# A nanobody against a Methanosarcina PIN domain protein

The target is a PIN domain-containing protein from Methanosarcina, possibly a single domain of it.

Target sequence: MIIFDASSIIYLLREAYFPRAFEISKKQGYDLAITEHVYKELETNPETFNLLNSCKDFIVIHNVDKKCISRISKRYPWLHEGEISVLCACIDKEQSGENYKCIINEIAGQLSSGFGIKANGTIDLLLGGKE

Starting nanobody (VHH): QVKLQESGGGLVQPGESLTLSCAVSVRNSRILVMGWYRQAPGKQREMVASILNEVRIYYLDSVKGRFTVSRDNTKNTVKLQMNSLKPEDTAIYYCNALILYRGEVNDYWGQGTQVTVSS

Computed backbone of the complex, before any changes:
């Protein structure tokens, strides 16, 4: 599962990379996901919510343990709730032994590299491990 | 199994610079957050800088603009560039990391390195 924060999923949705990223991710055995907290964040802006709704059948919404949110939020009060929720979702996946990746506030170049997007605009997915 | 090793502390004059470095020795784990804390005599430990990635960084207000934290995930290293040092920056500086290891998430700490800025 590849789990995105709000800024990272918005970038994919706005740049029209999402259909290609979805196809490549599925071929590599990954679902694309956001947390319920990221979903609520996107819901507050009509433009971003409309983009999300156009693709929501291809995005899993991952529920996150409130105890994890509370623990990390108390320890790192400078992190946003959406970011903490993605960290907690990735902790859940590590504990379950599922394959996963965390994508938090990735800049355009880092997202392009993670999905194998070439400078000529061709998408060539290399979902490289980030360990 | 998890070890954090700080280096780069020392004695300097006001206005001088130091670079702290911390190497994290860990295998089969994920380092989620890295950072630097400091503790002056008689004071509580405080977060000086914390880094999730190149674009998500926290600085203590009193060091913002003077200190720069950076992280190298290929070397599992965090650095603190400290410029325009003041006597108020005198403290033991601790490296910290939040690490997901063997299905558990814990904070790990270095031994600390002394930074002394003479008045």
């Amino acid at each position: 599962m590849i789990i995105f924060d709000a800024s990272s999923i918005i970038y994919l949705l706005r740049e029209a990379y999402f259909p290609r990223a979805f196809e490549i991710s599925k071929k590599q055995g990954y679902d694309l996901a956001i947390t319920e907290h990221v979903y609520k964040e996107l819901e507050t802006n009509p433009e971003t919510f409309n983009l999300l709704n156009s693709c929501k059948d291809f995005i899993v919404i991952h529920n996150v343990d409130k105890k994890c949110i509370s623990r990390i939020s108390k320890r790192y009060p400078w992190l946003h709730e959406g970011e903490i929720s993605v960290l907690c979702a990735c902790i859940d996946k590590e504990q379950s032994g599922e394959n996963y990746k965390c994508i938090i506030n990735e800049i355009a170049g880092q997202l392009s590299s993670g999905f194998g997007i070439k400078a000529n605009g061709t998408i060539d997915l290399l979902l490289g491990g980030k360990e | 199994q998890v070890k954090l090793q700080e280096s780069g502390g020392g004695l300097v004059q006001p206005g001088e610079s130091l670079t702290l470095s911390c190497a994290v020795s860990v295998r089969n784990s994920r380092i989620l957050v890295m950072g630097w804390y400091r503790q002056a005599p008689g004071k509580q430990r405080e977060m000086v800088a914390s880094i999730l990635n190149e674009v998500r960084i926290y600085y203590l207000d009193s060091v913002k603009g003077r200190f720069t934290v950076s992280r190298d995930n290929t070397k599992n290293t965090v650095k603190l560039q400290m410029n325009s040092l003041k006597p108020e920056d005198t403290a033991i500086y601790y490296c910290n990391a939040l690490i997901l290891y063997r299905g558990e998430v814990n904070d790990y700490w270095g031994q600390g390195t002394q930074v002394t800025v003479s008045s």

All structures and outcomes here are computed predictions, and no binding was measured. Residues are numbered sequentially along each chain, without an antibody numbering scheme.

The starting design uses all three CDR loops. CDR1 touches target Tyr76, Ile91, Glu94 and Tyr100. CDR2 gathers around target Trp78 and reaches Glu83, Ile104 and Asn105, while CDR3 lies across target Arg75, Tyr76 and the helix bearing Ile91. Each variant edits the nanobody and is compared with the parent sequence, the best design up to that point.

## CDR3 and CDR1 against the helices

What do Leu100Lys and Gly103Leu do together in CDR3?

Predicted affinity falls sharply, and no reliable pose emerges. In the parent sequence, Leu100 packs against target Ile91 and Glu94, and the Gly103 backbone hydrogen-bonds to target Gln95. Lysine may bring an unwelcome charge to a partly nonpolar patch, or leucine may strain the loop; the pair cannot be separated.

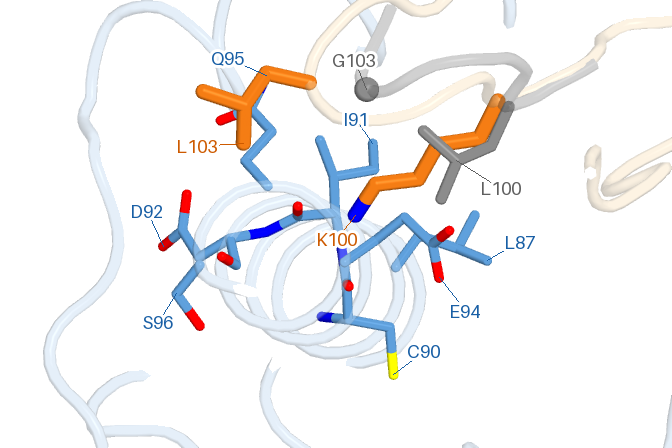
Leu100Lys and Gly103Leu laid onto the parent's pose near target Ile91, Glu94 and Gln95, with old side chains gray, new ones orange and target residues blue. Each close-up shows one of several predicted models, with close polar atoms joined by dashes; a bond that most other predictions lack is treated as absent in the text.

How does Leu32Ile in CDR1 fare alongside Leu98Phe in CDR3?

Predicted binding is greatly reduced. Leu32 rests on target Ile91 and Leu98 on target Tyr76, but the variant cannot be placed with confidence. Both edits preserve hydrophobic character, so shape is the likelier problem, though this result does not say at which position.

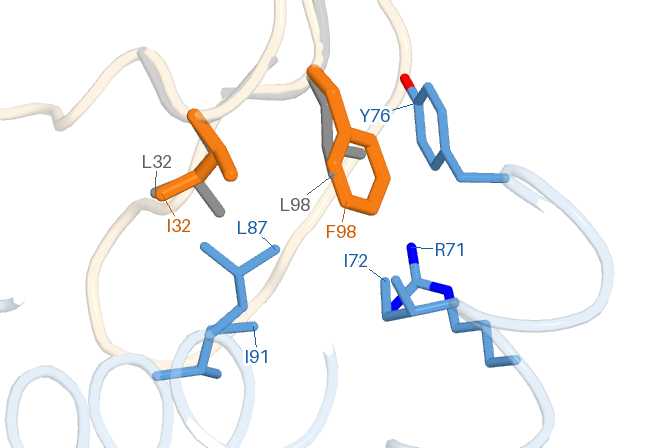
Leu98Phe and Leu32Ile laid onto the parent's pose near target Ile72, Tyr76, Leu87 and Ile91.

What follows from Arg30Ile in CDR1?

Predicted affinity rises, and the edit is carried forward. Arginine makes a salt bridge with target Glu94 and both packs against and hydrogen-bonds to target Tyr100, whereas isoleucine simply leans on Glu94. The contacts alone do not explain the gain. Perhaps an uncharged side chain costs less to draw out of water here.

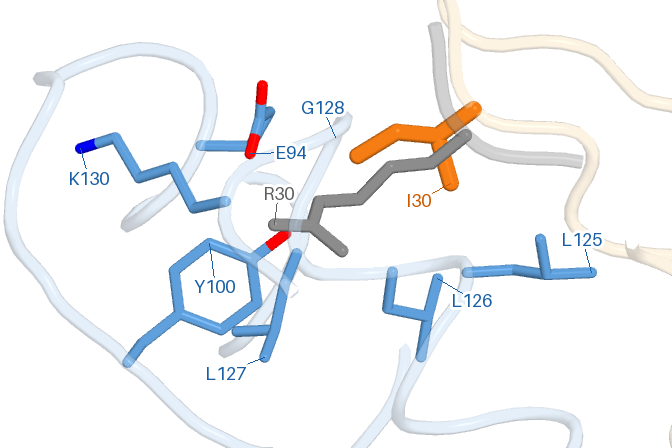
Arg30Ile beside target Glu94 and Tyr100.

What happens with Asn96Trp in CDR3?

The edit is predicted to impair binding severely, leaving no dependable pose. Asn96 hydrogen-bonds to target Arg75. Tryptophan is much larger and lacks the amide oxygen that can accept such a bond, so the site probably favors a small polar residue.

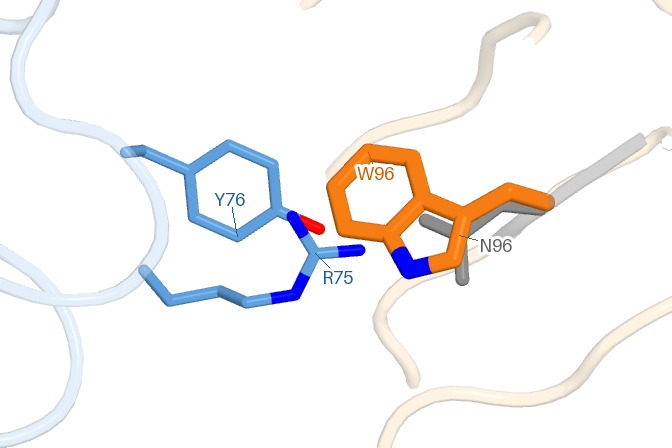
Asn96Trp laid onto the parent's pose beside target Arg75 and Tyr76.

How does CDR1 respond to Leu32Tyr?

Predicted binding is essentially unchanged, so the parent sequence stays. Tyrosine keeps the contact with target Ile91 and adds Leu87. Elsewhere, binder Asn96 gains a hydrogen bond to target Tyr76, and binder Leu98 and Trp109 reach target Ile72 and Arg75, respectively. A ring fits here, but extra contacts need not mean a better design.

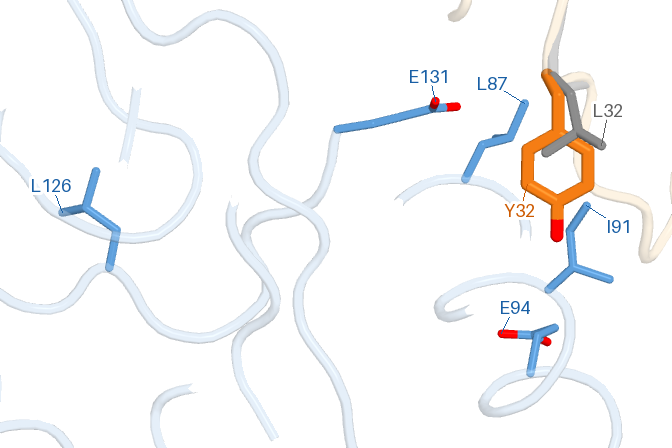
Leu32Tyr beside target Leu87, Ile91 and Glu94.

## Around the target's Trp78 and Arg75

What is the effect of Leu52Arg with Arg56Tyr in CDR2?

Predicted affinity drops steeply, with no credible placement on the target. Leu52 sits among target Leu79, Leu87 and Ile104. Arg56 forms a salt bridge with target Glu83, packs against Trp78 and Asn105, and hydrogen-bonds to the Trp78 backbone. Putting a charge in the hydrophobic cluster and removing the acid's partner could each be costly.

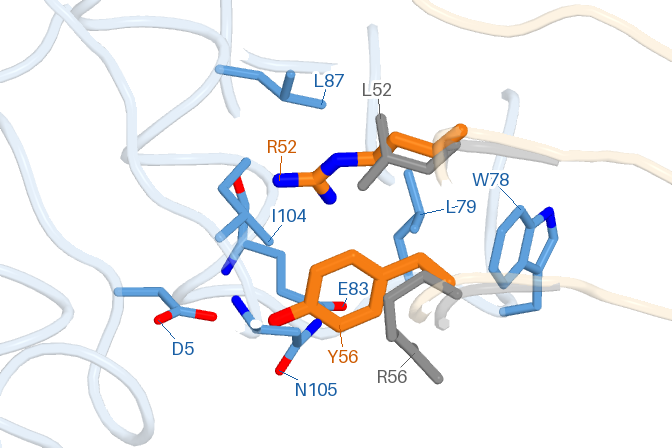
Leu52Arg and Arg56Tyr laid onto the parent's pose near target Trp78, Leu79, Glu83, Leu87 and Ile104.

Where do Ser50Tyr in CDR2 and Asp107Leu in CDR3 lead?

Together they are predicted to impair binding badly, and the pose becomes uncertain. Ser50 lies against target Trp78 and hydrogen-bonds to it, while Asp107 pairs with the charge of target Arg75 and hydrogen-bonds to Tyr76. Tyrosine may crowd the tryptophan, and leucine can make neither of the aspartate's polar interactions.

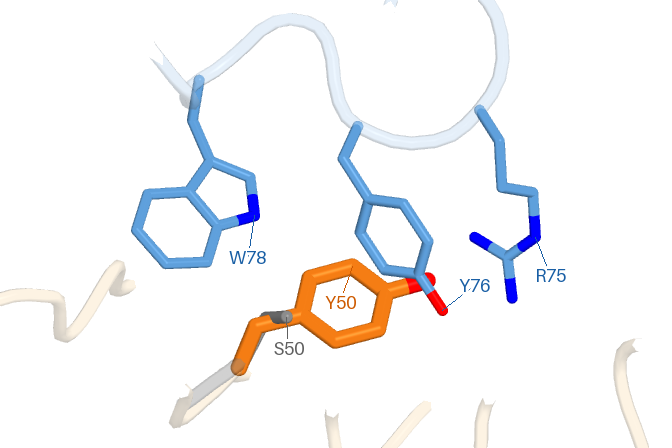
Ser50Tyr laid onto the parent's pose near target Arg75, Tyr76 and Trp78.

## The helical face and the neighboring strand

What comes of combining Leu98Phe and Gly103His in CDR3?

Predicted binding is improved, and both edits join the parent sequence. Phe98 spans target Ile72 and Tyr76, where leucine touches only Tyr76. His103 trades the backbone hydrogen bond to target Gln95 for hydrogen bonds with Glu94. The pose also shifts: binder Ile30 moves from target Glu94 to Tyr100, and binder Leu32 from target Ile91 to Leu87.

Neither edit can take sole credit. Since Phe98 is accepted here, Leu32Ile becomes the likelier cause of the earlier loss, although the surrounding sequence differs.

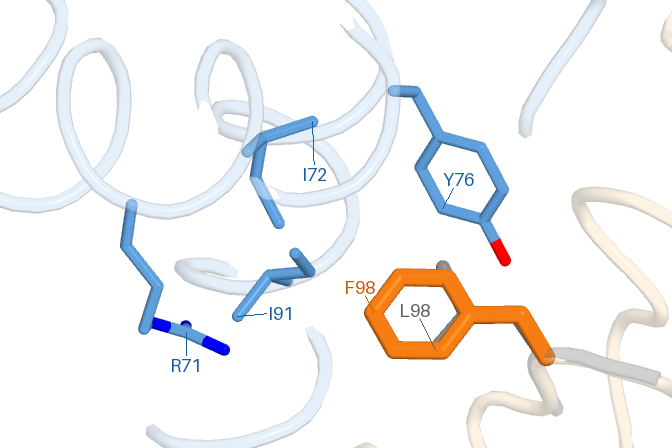
Leu98Phe near target Ile72, Tyr76 and Ile91, with the old binder laid onto the new pose.

What does Ile30Tyr in CDR1 do when paired with Glu54Asp in CDR2?

Predicted affinity rises, and both edits are kept. Ile30 touches target Tyr100 and Cys102; tyrosine extends that packing to Lys101 and Ser113 and hydrogen-bonds to the Cys102 backbone. Asp54 retains glutamate's contact with target Ile107 and adds hydrogen bonds to the backbone of target Glu106 and Ala108. Exposed backbone seems a useful partner here, though each edit's share is unknown.

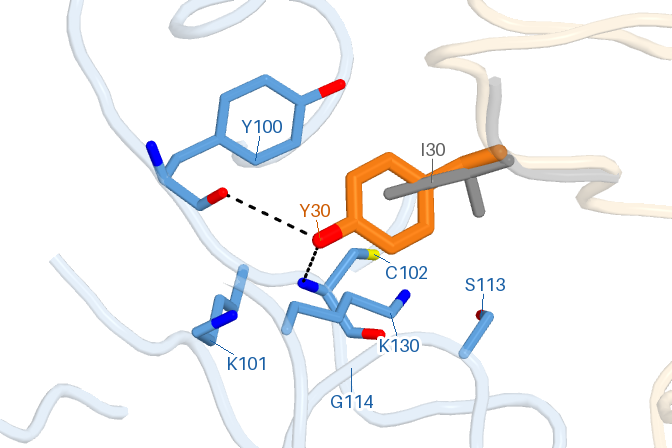
Ile30Tyr beside target Tyr100, Lys101, Cys102 and Ser113.

What does His103Gly do in CDR3?

Predicted binding is reduced. Glycine keeps its backbone hydrogen bond to target Glu94 but lacks histidine's side-chain bond to that residue's backbone. Binder Leu52 also loses touch with target Trp78. This lone edit indicates that histidine contributes in its own right, perhaps by steadying the loop tip.

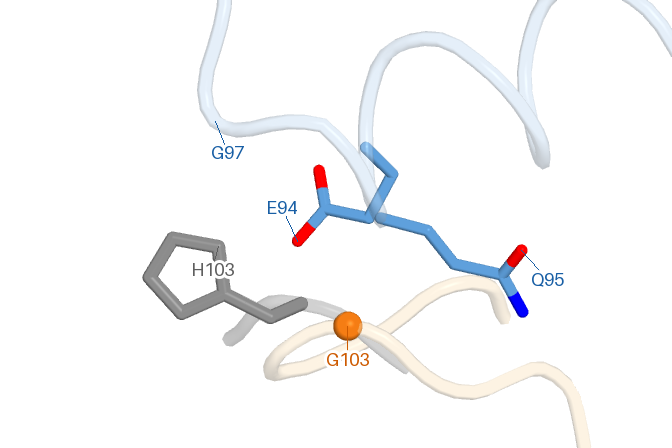
His103Gly beside target Glu94, Gln95 and Gly97.

## Side chains facing the target's Trp78 and Ile91

How does Arg56Leu in CDR2 fare?

Predicted affinity falls a long way, and no trustworthy pose remains. Arg56 lies along target Trp78, Leu79 and His80, hydrogen-bonding to His80 and forming a salt bridge with Glu83. Leucine offers packing without reach or charge. As with the earlier tyrosine, losing the positive partner for Glu83 is a plausible cause.

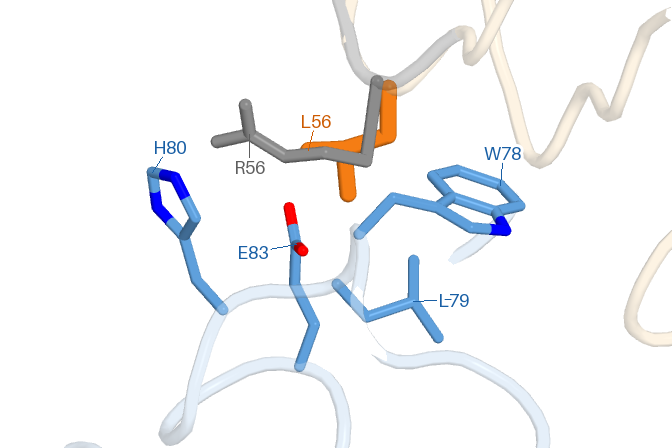
Arg56Leu laid onto the parent's pose near target Trp78, Leu79, His80 and Glu83.

What results from Ser50Asp in CDR2 with Val105Leu in CDR3?

Predicted binding is much reduced, with no well-defined pose. Ser50 packs against target Trp78 and Val105 against target Ile91. Aspartate would press a charge against an aromatic ring, and leucine may overfill the valine's space. Either could be responsible.

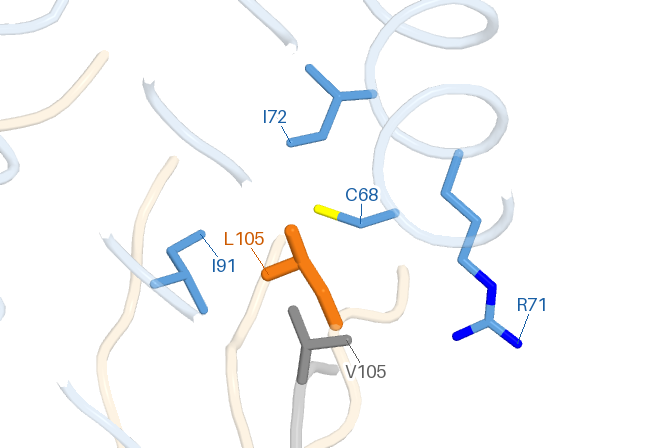
Val105Leu near target Arg71, Ile72 and Ile91.

What is the outcome of Tyr58Leu in CDR2?

This edit is predicted to impair binding heavily, and the complex is no longer confidently modelled. Tyr58 packs against target Trp78. Leucine is hydrophobic too, so the loss suggests that the tryptophan needs the broad, flat face of a ring.

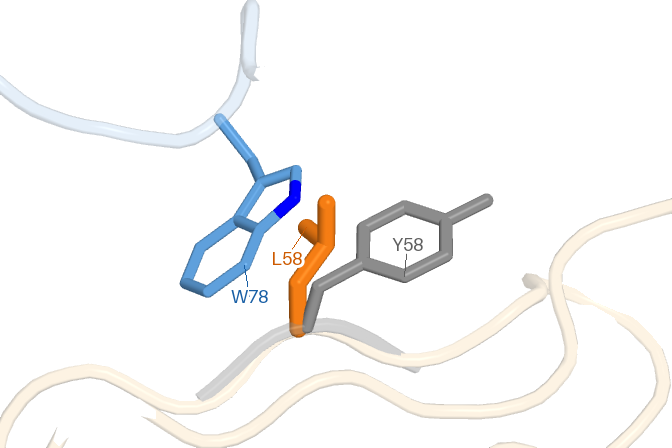
Tyr58Leu laid onto the parent's pose beside target Trp78.

How does CDR3 take Leu100Met?

Predicted affinity falls. Methionine touches the same target residues as leucine: Cys90, Ile91, Glu94 and Tyr100. However, binder Tyr30 loses its hydrogen bond to the target Cys102 backbone, and binder Arg102 loses its backbone bond to target Glu94. Branched leucine may hold its neighbors in place better than flexible methionine.

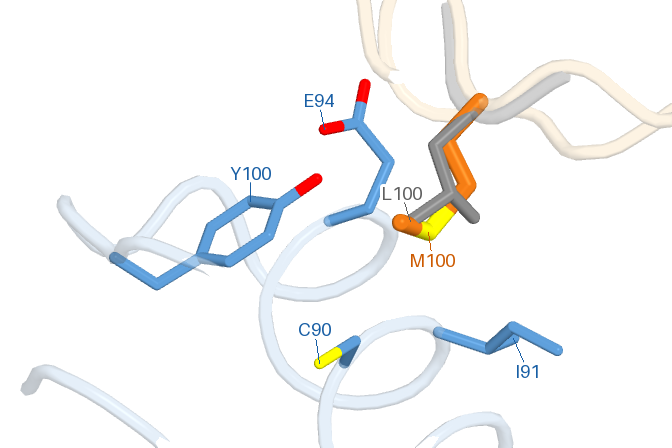
Leu100Met among target Cys90, Ile91, Glu94 and Tyr100.

## The target's Arg75 and Leu87 patches

What happens when Ile31Val in CDR1 accompanies Asn96Leu in CDR3?

Predicted binding is greatly reduced. Binder residue 31 only grazes target Asn105, before and after. Leu96 gives up the hydrogen bond to target Arg75 and merely brushes Arg75 and Tyr76, and minor gains elsewhere do not compensate. The earlier tryptophan result points toward position 96, though Val31 is not tested alone.

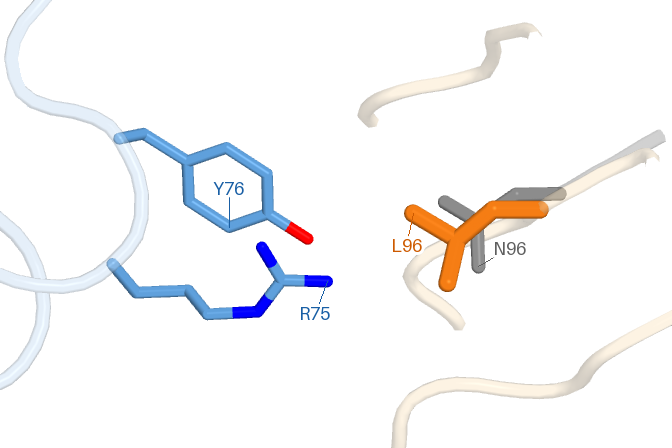
Asn96Leu beside target Arg75 and Tyr76.

What do Leu32Phe in CDR1 and Val105Phe in CDR3 do together?

Predicted affinity drops markedly. Phe32 extends from target Leu87 to Leu79 and Ile104 but loses leucine's backbone hydrogen bond to target Asn105. Phe105 adds target Leu87 to valine's contact with Ile91. Meanwhile, binder Tyr30 lets go of target Tyr100, Lys101 and the Cys102 backbone. Tyrosine was tolerated at position 32 in an earlier parent, so the trouble may be bulk at 105 or both rings converging on target Leu87.

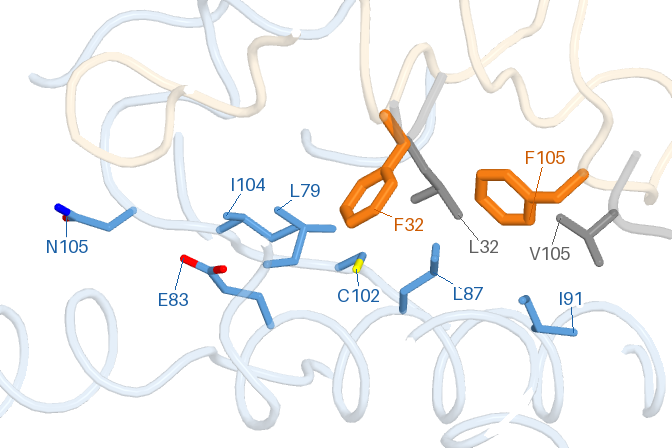
Leu32Phe and Val105Phe among target Leu79, Leu87, Ile91 and Ile104.

What is the effect of Ile51Leu in CDR2 with Asp107Asn in CDR3?

The pair is predicted to impair binding severely, and no convincing pose is found. Ile51 has only a glancing contact with target Trp78, whereas Asp107 forms a salt bridge with target Arg75. Asparagine keeps the shape but removes the charge, making it the likelier cause, although Leu51 could disturb the nanobody's own packing.

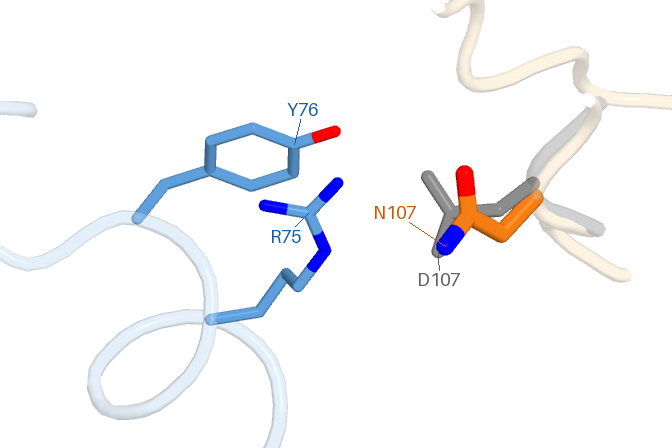
Asp107Asn laid onto the parent's pose beside target Arg75 and Tyr76.

## What this target wants from a binder

The best design overall carries Arg30Tyr, Glu54Asp, Leu98Phe and Gly103His. Its predicted binding is greatly improved over the start, and its interface is confidently modelled.

Final sequence: QVKLQESGGGLVQPGESLTLSCAVSVRNSYILVMGWYRQAPGKQREMVASILNDVRIYYLDSVKGRFTVSRDNTKNTVKLQMNSLKPEDTAIYYCNAFILYRHEVNDYWGQGTQVTVSS

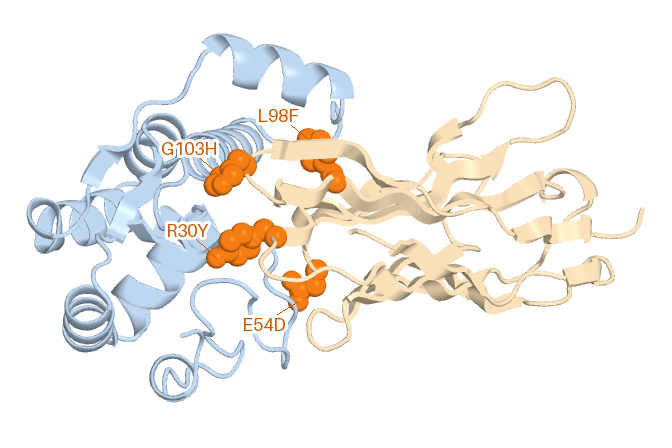
The whole final complex, with the target pale blue, the binder pale orange and side chains that differ from the start as orange spheres.

The predictions favor an aromatic residue at binder position 58 against target Trp78, arginine at 56 for target Glu83, and asparagine at 96 for target Arg75. Leucine at 100 suits the patch around target Ile91, and histidine at 103 suits the backbone of target Glu94. Each preference is supported by a single edit.

Paired edits give less certain support to tyrosine at 30 along the target's Tyr100–Cys102 strand, aspartate at 54 by its Glu106–Ala108 loop, and phenylalanine at 98 over its Ile72 and Tyr76. The same caution applies to keeping a small serine at 50, leucine at 52, a compact valine at 105 and an acid at 107.

The predictions argue against removing the polar partners of target Arg75 and Glu83, putting charges on hydrophobic patches, or adding bulk around target Leu87 at the expense of existing backbone hydrogen bonds.